The binder covered a largely helical surface of the target, a bacterial transcriptional regulator, where nonpolar side chains lay among charged residues and a short lysine-bearing loop. The starting design was an 81-residue minibinder with two main helices.

Target sequence: MSRGKLPRPTDAELAILRVLWDGGARTVREVHETLQDGSGYTTVLKTMQIMTEKGLVTRDESQRAHVYSARLPRESTQQQLVTDLVDRVFGGSPARLALQALSTKKTSPEELAELRQLLDSLEKESES

Starting binder: NNDDEVLEDGRSLQYMIVKRLAKLAHSRLMKKFRKEQKALRKAGGSEEEIEALKRRQRKEMRAALNIFREIVDQIEAQNKQ

Backbone model:
């Protein structure tokens, strides 16, 4: 039914994935120490076990302390999240076309700053 | 009208697409939120229930806009290679 399709990571799962993308393969202890978000060790352990069942990470059991890696690269996961959002909001094929267009002229530092300002203002507008 | 690559003021296509998608996602989410609030009020929702709904909606908007912030961060990182 959902074969070959990864579930969308929760915010907690994304935080763990960022640790793995930045640092490579890590034990639960190492992820917990890196997160520094007030989560308990057992919570991180349970989350990473669930992430293994969901297929978001792979687990190497060859050592006493199991080592986890993100199954997909950061770029693939980010592209999936954008595609899923655009598909939910726009109803399909425009998302794929938009992602293909992203390979053109370099976006300047000024344009990046403008995009960040836009995103901040859109969020502020929604907080009324 | 023959300069599809230079769409507006010499802005990159990537900039224009991210800007357009973020604005459209925001607009559609705001429309959804207004409908949800209206439905809750018609159902007799209390002031506390309406405020709880608004908090969930703000979280949903933040999560959506953060996807675009991640894209901007990725573009910036790639530009530094």
């Amino acid at each position: 039914m959902s074969r070959g399709k990864l579930p969308r990571p929760t915010d907690a799962e994304l935080a763990i994935l960022r640790v793995l993308w930045d640092g490579g393969a890590r034990t639960v202890r190492e992820v917990h120490e890196t997160l520094q978000d007030g989560s308990g060790y057992t919570t991180v352990l349970k989350t990473m076990q669930i992430m293994t069942e969901k297929g978001l990470v792979t687990r190497d059991e060859s050592q006493r302390a199991h080592v986890y890696s993100a199954r997909l690269p950061r770029e693939s996961t980010q592209q999936q999240l954008v595609t899923d959002l655009v598909d939910r909001v726009f109803g399909g094929s425009p998302a794929r076309l938009a992602l293909q267009a992203l390979s053109t002229k370099k976006t300047s530092p000024e344009e990046l700053a403008e995009l960040r300002q836009l995103l901040d203002s859109l969020e502020k507008e929604s907080e009324s | 009208n023959n300069d599809d690559e230079v769409l507006e003021d010499g802005r990159s296509l990537q900039y224009m697409i991210v800007k357009r998608l973020a604005k459209l996602a925001h607009s559609r989410l705001m429309k959804k939120f207004r409908k949800e609030q209206k439905a809750l009020r018609k159902a007799g929702g209390s002031e506390e229930e309406i405020e709880a709904l608004k908090r969930r909606q703000r979280k949903e908007m933040r999560a959506a806009l953060n996807i675009f912030r991640e894209i901007v961060d990725q573009i910036e990182a790639q530009n530094k290679q």

All structures and outcomes here were computed, and none was measured experimentally. Each mutant was compared with the parent, the best design up to that point. Edits always refer to binder residues.

## Mutant 1

Leucine 65 to threonine was paired with isoleucine 71 to valine. In the second helix, Leu65 had rested against target Leu122 and Glu123, and Ile71 against Val82. The pair made for a worse predicted binder and was dropped. No reliable pose emerged, but both smaller side chains may have covered less nonpolar surface.

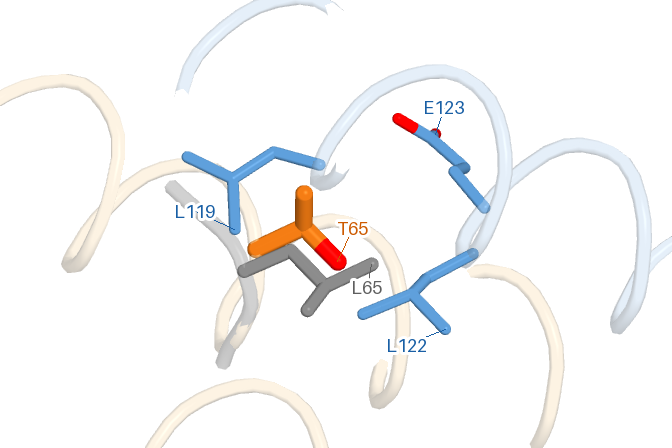
Leucine 65 to threonine, overlaid on the parent's pose near target Leu119, Leu122 and Glu123, with the old side chain gray, the new one orange and target residues blue. Dashes in these pictures mark polar contacts in a single prediction; the discussion ignores those that don't recur across predictions.

## Mutant 2

The edits were serine 12 to arginine, arginine 28 to valine, phenylalanine 68 to tryptophan and aspartate 73 to glutamine. Loop residue Ser12 had hydrogen-bonded to target Thr107 and Glu111, Phe68 had touched Leu119, and Asp73 had formed a salt bridge with Arg116; Arg28 had no steady partner. The set appeared to compromise predicted binding. The pose was uncertain, though neutral glutamine could not have kept the salt bridge.

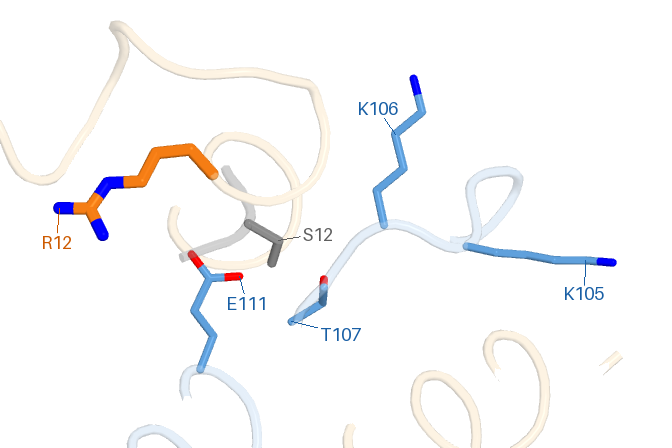
Serine 12 to arginine near target Lys105, Thr107 and Glu111.

## Mutant 3

Arginine 20 to lysine accompanied leucine 21 to alanine in the first helix. Arg20 had lacked a steady contact, while Leu21 had met target Val86. For predicted binding, the pair was beneficial, and it was carried forward. The pose shifted: Lys20 engaged target Gln78, Gln79 and Val82, and Ala21 met Pro94. The smaller alanine may have let the helix settle differently.

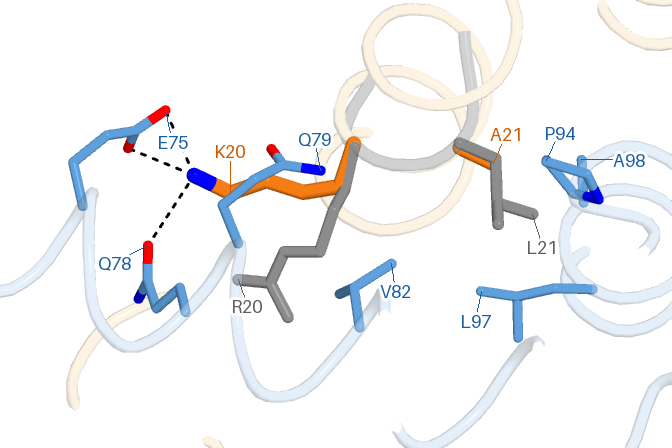
Arginine 20 to lysine and leucine 21 to alanine, with the old binder overlaid on the new pose, near target Gln78, Val82 and Pro94.

## Mutant 4

This mutant combined glutamate 5 to aspartate, leucine 24 to arginine, methionine 61 to leucine and arginine 69 to lysine. Glu5 had grazed target Gln78, Leu24 had lain on Thr83, Val86 and Pro94, and Met61 had touched Ser126. Arg69 had contacted target Leu119 and formed salt bridges with Asp120 and Glu123. The modelled binder was much looser than the parent. No pose could be trusted, but placing a charge on the largely nonpolar patch under position 24 was a plausible cause.

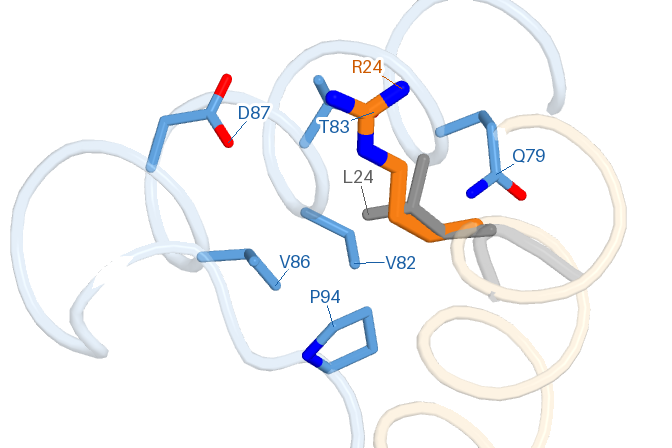
Leucine 24 to arginine near target Thr83, Val86 and Pro94.

## Mutant 5

Methionine 16 to glutamate came with alanine 21 to valine. Met16 had brushed target Gln78, and Ala21 had touched Pro94. The complex was predicted to hold less tightly than the parent's. Glu16 found no steady partner, Val21 contacted target Val86, and binder Lys20 lost Gln78. Valine thus resembled the original leucine, suggesting that bulk here altered how the helix sat.

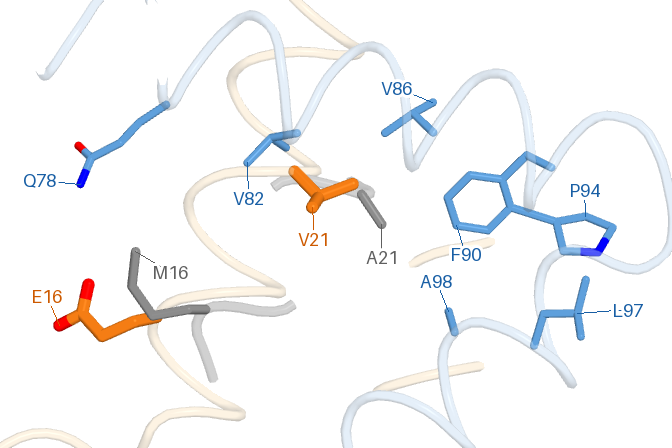
Alanine 21 to valine and methionine 16 to glutamate near target Gln78, Val86 and Pro94.

## Mutant 6

Serine 12 to aspartate joined phenylalanine 68 to methionine. Ser12 had hydrogen-bonded to target Thr107 and Glu111, and Phe68 now lay against Pro94, Ala95, Ala98 and Leu119. Introducing both lowered predicted binding. Met68 kept the same neighbors, whereas Asp12 lost the hydrogen bonds and sat near target Glu111, where like charges probably repelled.

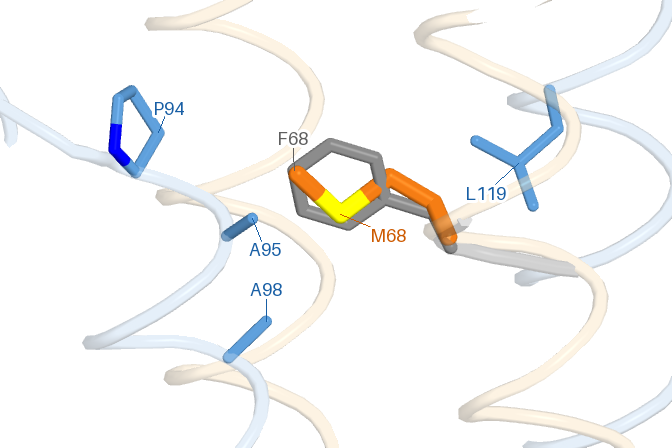
Phenylalanine 68 to methionine near target Pro94, Ala95, Ala98 and Leu119.

## Mutant 7

The edits were leucine 24 to histidine and aspartate 73 to tyrosine. Leu24 had covered target Thr83, Val86 and Pro94, and Asp73 had paired with Arg116. Together they gave a worse binder in the model. His24 made no steady contact and Tyr73 only skimmed target Arg116, so lost packing and a lost salt bridge could both have contributed.

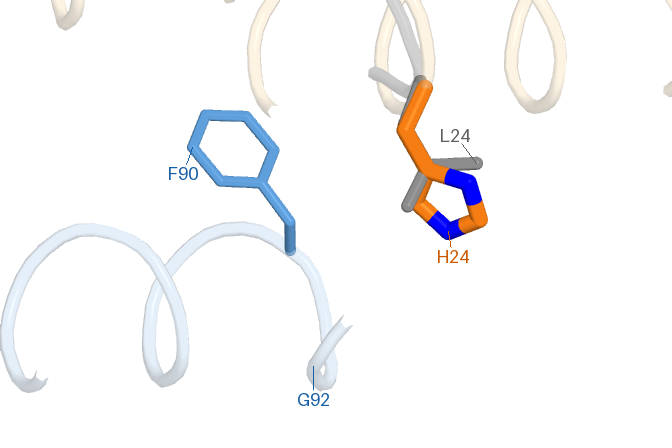
Leucine 24 to histidine, with the old binder overlaid on the new pose, near target Phe90 and Gly92.

## Mutant 8

Isoleucine 17 to valine was combined with alanine 25 to tryptophan. Ile17 had touched target Leu97 and Ala101, and Ala25 had touched Pro94. The edits appeared to weaken computed binding. Val17 kept its partners and Trp25 added target Ala95, while binder Gln14 lost Lys105 and binder Ile71 lost Ala98. These contacts offered no clear explanation.

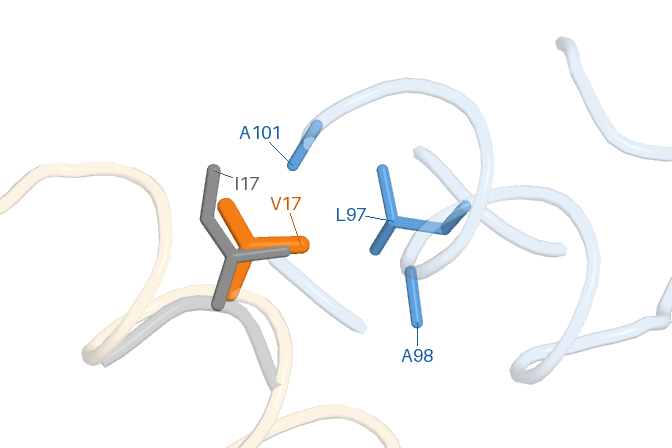
Isoleucine 17 to valine near target Leu97, Ala98 and Ala101.

## Mutant 9

Glutamate 5 to tyrosine accompanied glutamine 14 to glycine. Glu5 had barely reached target Gln78; Gln14 had hydrogen-bonded to Ala101 and Thr107 and leaned on Lys105. For predicted binding, the pair was highly beneficial, and this mutant became the parent. Tyr5 had no steady contact and Gly14 made only faint ones, but binder Ile17 gained target Ala98, and binder Ala21 gained Leu97 and Ala98. Removing the side chain perhaps let the helix approach more closely.

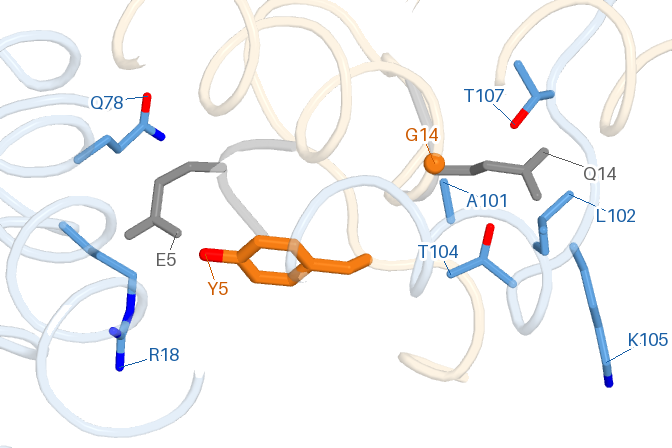
Glutamine 14 to glycine and glutamate 5 to tyrosine near target Gln78, Ala101 and Thr107.

## Mutant 10

Leucine 7 to phenylalanine came with glycine 14 to glutamine. Leu7 had lacked a steady partner, and Gly14 had skimmed target Ala101, Thr104 and Thr107. The result was expected to bind far more loosely than the parent. Phe7 grazed target Gln78 and Gln14 recovered its hydrogen bonds, but the newly gained packing on Leu97 and Ala98 disappeared. That loss may have mattered in this sequence.

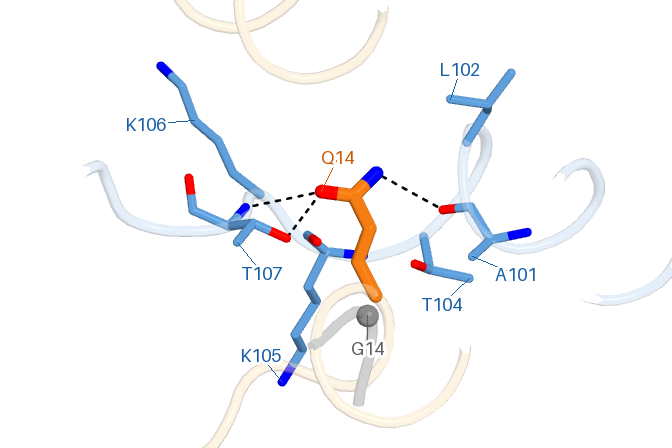
Glycine 14 to glutamine near target Ala101, Lys105 and Thr107.

## Mutant 11

The edits were glycine 14 to glutamine, lysine 19 to threonine, lysine 23 to methionine and histidine 26 to arginine. Gly14 had only faint contacts, Lys19 had touched target Leu118, Lys23 had brushed Leu118 and Leu122, and His26 had packed and hydrogen-bonded against Leu122. The modelled complex held more tightly than the parent's, and all four edits were kept.

Gln14 hydrogen-bonded to target Lys106 and Thr107, Thr19 retained Leu118, Met23 settled on Leu122, and Arg26 extended to Glu125 and Ser126. Uncharged side chains plausibly suited the target's leucines better than lysines did. No edit was isolated, but glutamine 14 was evidently acceptable in this context.

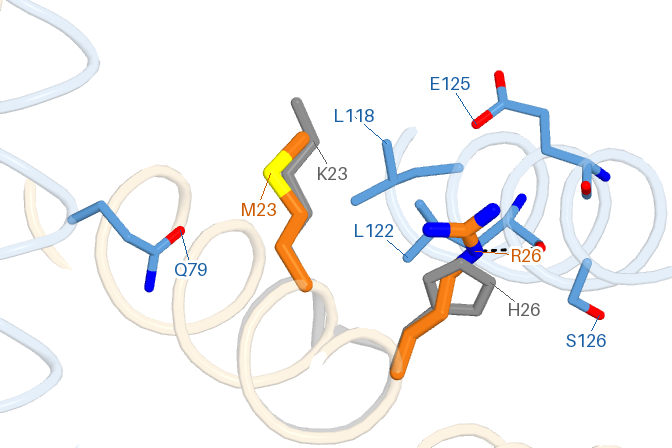
Histidine 26 to arginine and lysine 23 to methionine near target Leu118, Leu122, Glu125 and Ser126.

## Mutant 12

Valine 18 to leucine was paired with isoleucine 71 to phenylalanine. Val18 had sat among target Ala98, Leu102 and Leu115, and Ile71 against Ala95 and Leu99. Introducing them sharply lowered predicted binding. Leu18 lost target Leu102, while Phe71 moved onto Ala98, Leu99 and Leu102. The larger side chains may have crowded the same patch.

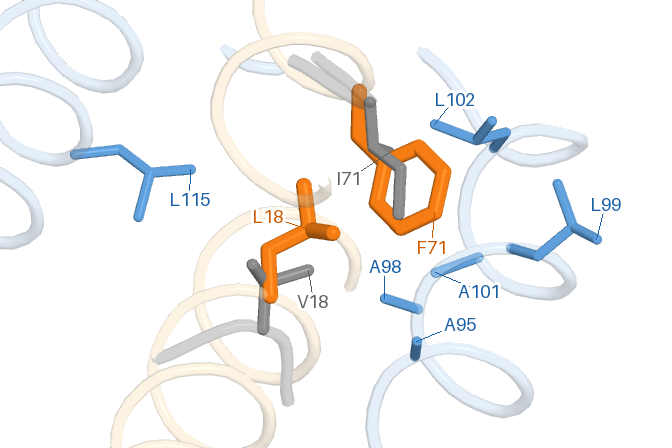
Isoleucine 71 to phenylalanine and valine 18 to leucine near target Ala98, Leu99, Leu102 and Leu115.

## Mutant 13

Methionine 16 to alanine joined valine 18 to leucine. Met16 had rested on target Gln78, and Val18 on Ala98, Leu102 and Leu115. The pair made for a much worse predicted binder. Ala16 had no steady contact, and Leu18 traded target Leu102 for Ala101. This second setback suggested that leucine fitted poorly, although it was never tried alone.

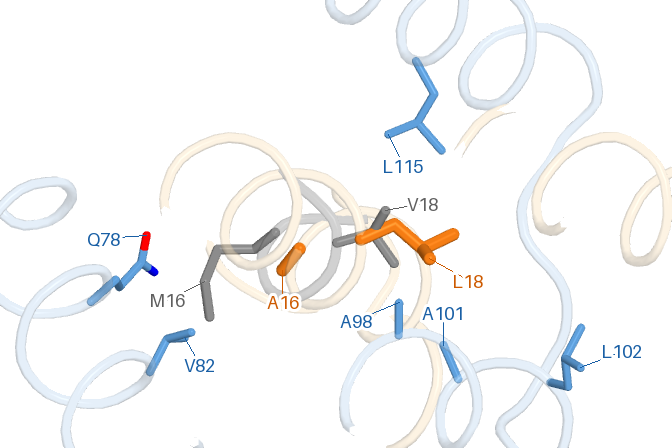
Valine 18 to leucine and methionine 16 to alanine near target Gln78, Ala101 and Leu102.

## Mutant 14

The edits were glutamine 14 to arginine and lysine 20 to glycine. Gln14 had engaged target Ala101, Lys106 and Thr107, and Lys20 had lain along Gln78, Gln79 and Val82. They appeared to compromise modelled binding. Arg14 gained a salt bridge with target Glu111, but Gly20 kept only a backbone hydrogen bond to Gln79. Lost packing and glycine's weak helix propensity may have outweighed the gain.

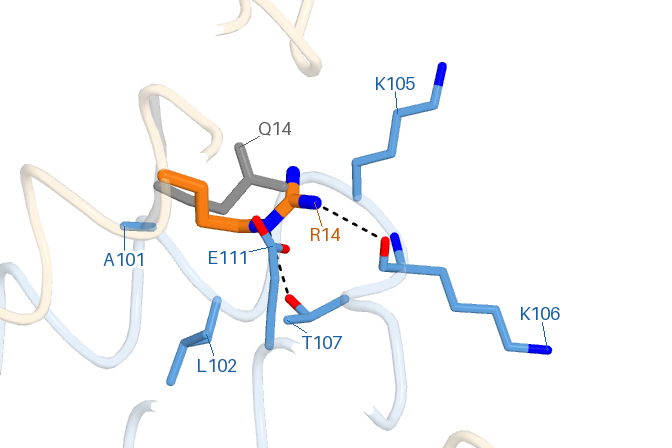
Glutamine 14 to arginine near target Ala101, Thr107 and Glu111.

## Mutant 15

This mutant combined glutamate 8 to leucine, lysine 20 to arginine, methionine 23 to lysine and arginine 26 to histidine. Glu8 had formed a salt bridge with target Arg74, Lys20 had touched Gln78, Gln79 and Val82, Met23 had met Leu122, and Arg26 had spanned Leu122, Glu125 and Ser126. For predicted binding, the set was strongly detrimental. Arg20 added hydrogen bonds, but Leu8 lost the salt bridge, Lys23 moved to target Leu118, and His26 held only Leu122. A reduced grip on the target's last helix possibly contributed.

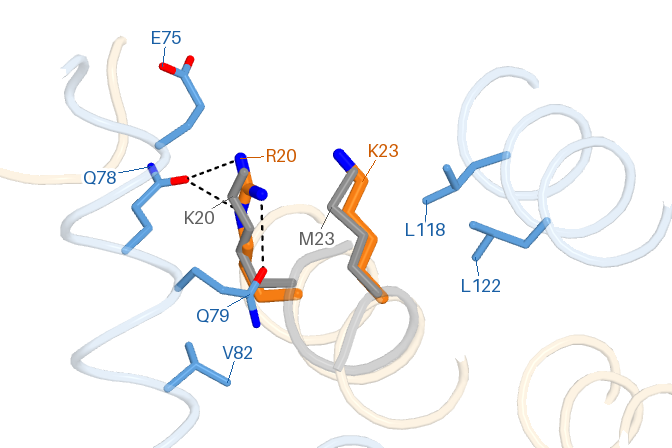
Lysine 20 to arginine and methionine 23 to lysine near target Gln78, Gln79, Leu118 and Leu122.

## Mutant 16

Glycine 10 to asparagine accompanied arginine 69 to phenylalanine. Gly10 had no steady contact; Arg69 had touched target Leu119 and paired with Asp120 and Glu123. The mutant was predicted to be a looser binder than the parent. Asn10 grazed target Glu111, and Phe69 lay on Leu119 and Asp120. Losing the positive charge beside this acidic patch was the likely cost.

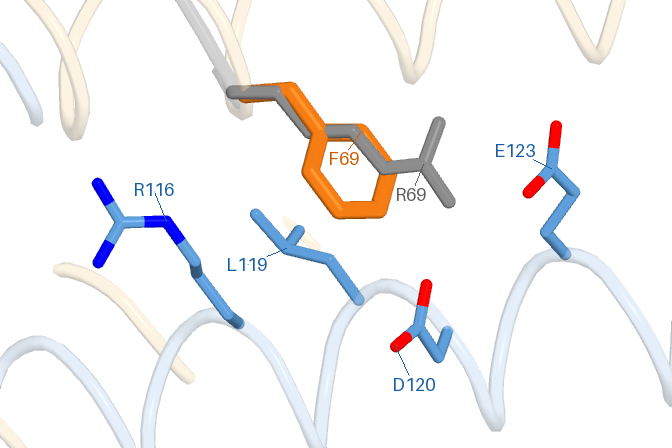
Arginine 69 to phenylalanine near target Leu119, Asp120 and Glu123.

## Mutant 17

Tyrosine 5 to aspartate came with threonine 19 to arginine. Tyr5 had lacked a steady partner, and Thr19 had touched target Leu118. The computed complex held far less tightly than the parent's. Asp5 remained unpartnered and Arg19 kept Leu118, while binder Glu8 neared the like-charged target Asp22 and binder Met16 lost Gln78. The contacts did not account for so large a drop.

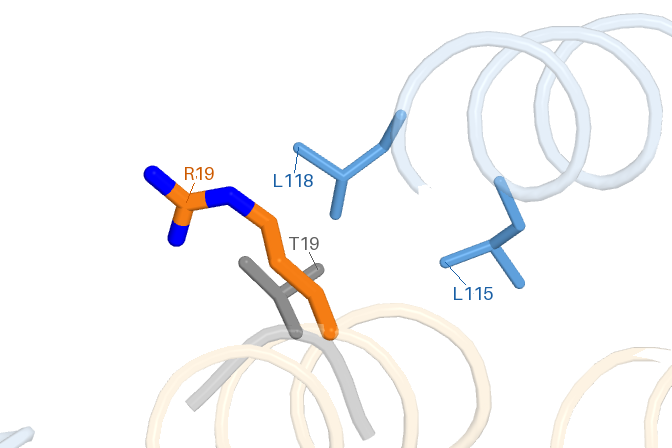
Threonine 19 to arginine near target Leu115 and Leu118.

## Overall best design

Mutant 11 was the best design, with a confidently modelled interface and far better predicted binding than the start. It differed from the start at binder Tyr5, Thr19, Lys20, Ala21, Met23 and Arg26.

Final binder: NNDDYVLEDGRSLQYMIVTKAAMLARSRLMKKFRKEQKALRKAGGSEEEIEALKRRQRKEMRAALNIFREIVDQIEAQNKQ

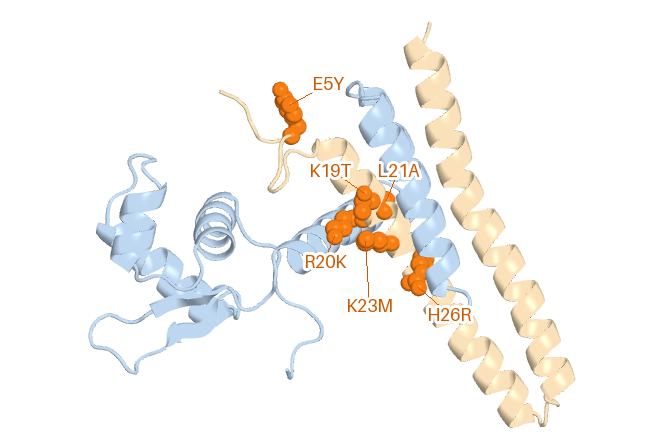
The final complex, with the target pale blue, the binder pale orange and side chains that differ from the start as orange spheres.

Because edits always came in groups, preferences at single positions remained inferences. The predictions favored a closely fitted nonpolar core: binder Val18 among target Ala98, Leu102 and Leu115, a small Ala21 beside Pro94, Leu24 on Val86, and Met23 and Leu65 against Leu122, supported by binder Ile17, Phe68 and Ile71. Around that core they favored complementary polar groups: binder Ser12 at target Glu111, Lys20 along Gln78 and Gln79, Arg26 reaching Glu125, Arg69 facing Asp120 and Glu123, and the acidic Glu8 and Asp73 facing Arg74 and Arg116. Binder position 14 accepted glycine or glutamine, depending on the other edits.

The predictions argued against extra bulk at binder positions 18, 21 and 71, polar or charged residues at 24, an acid at 12, and removal of the salt bridges at 8, 69 and 73.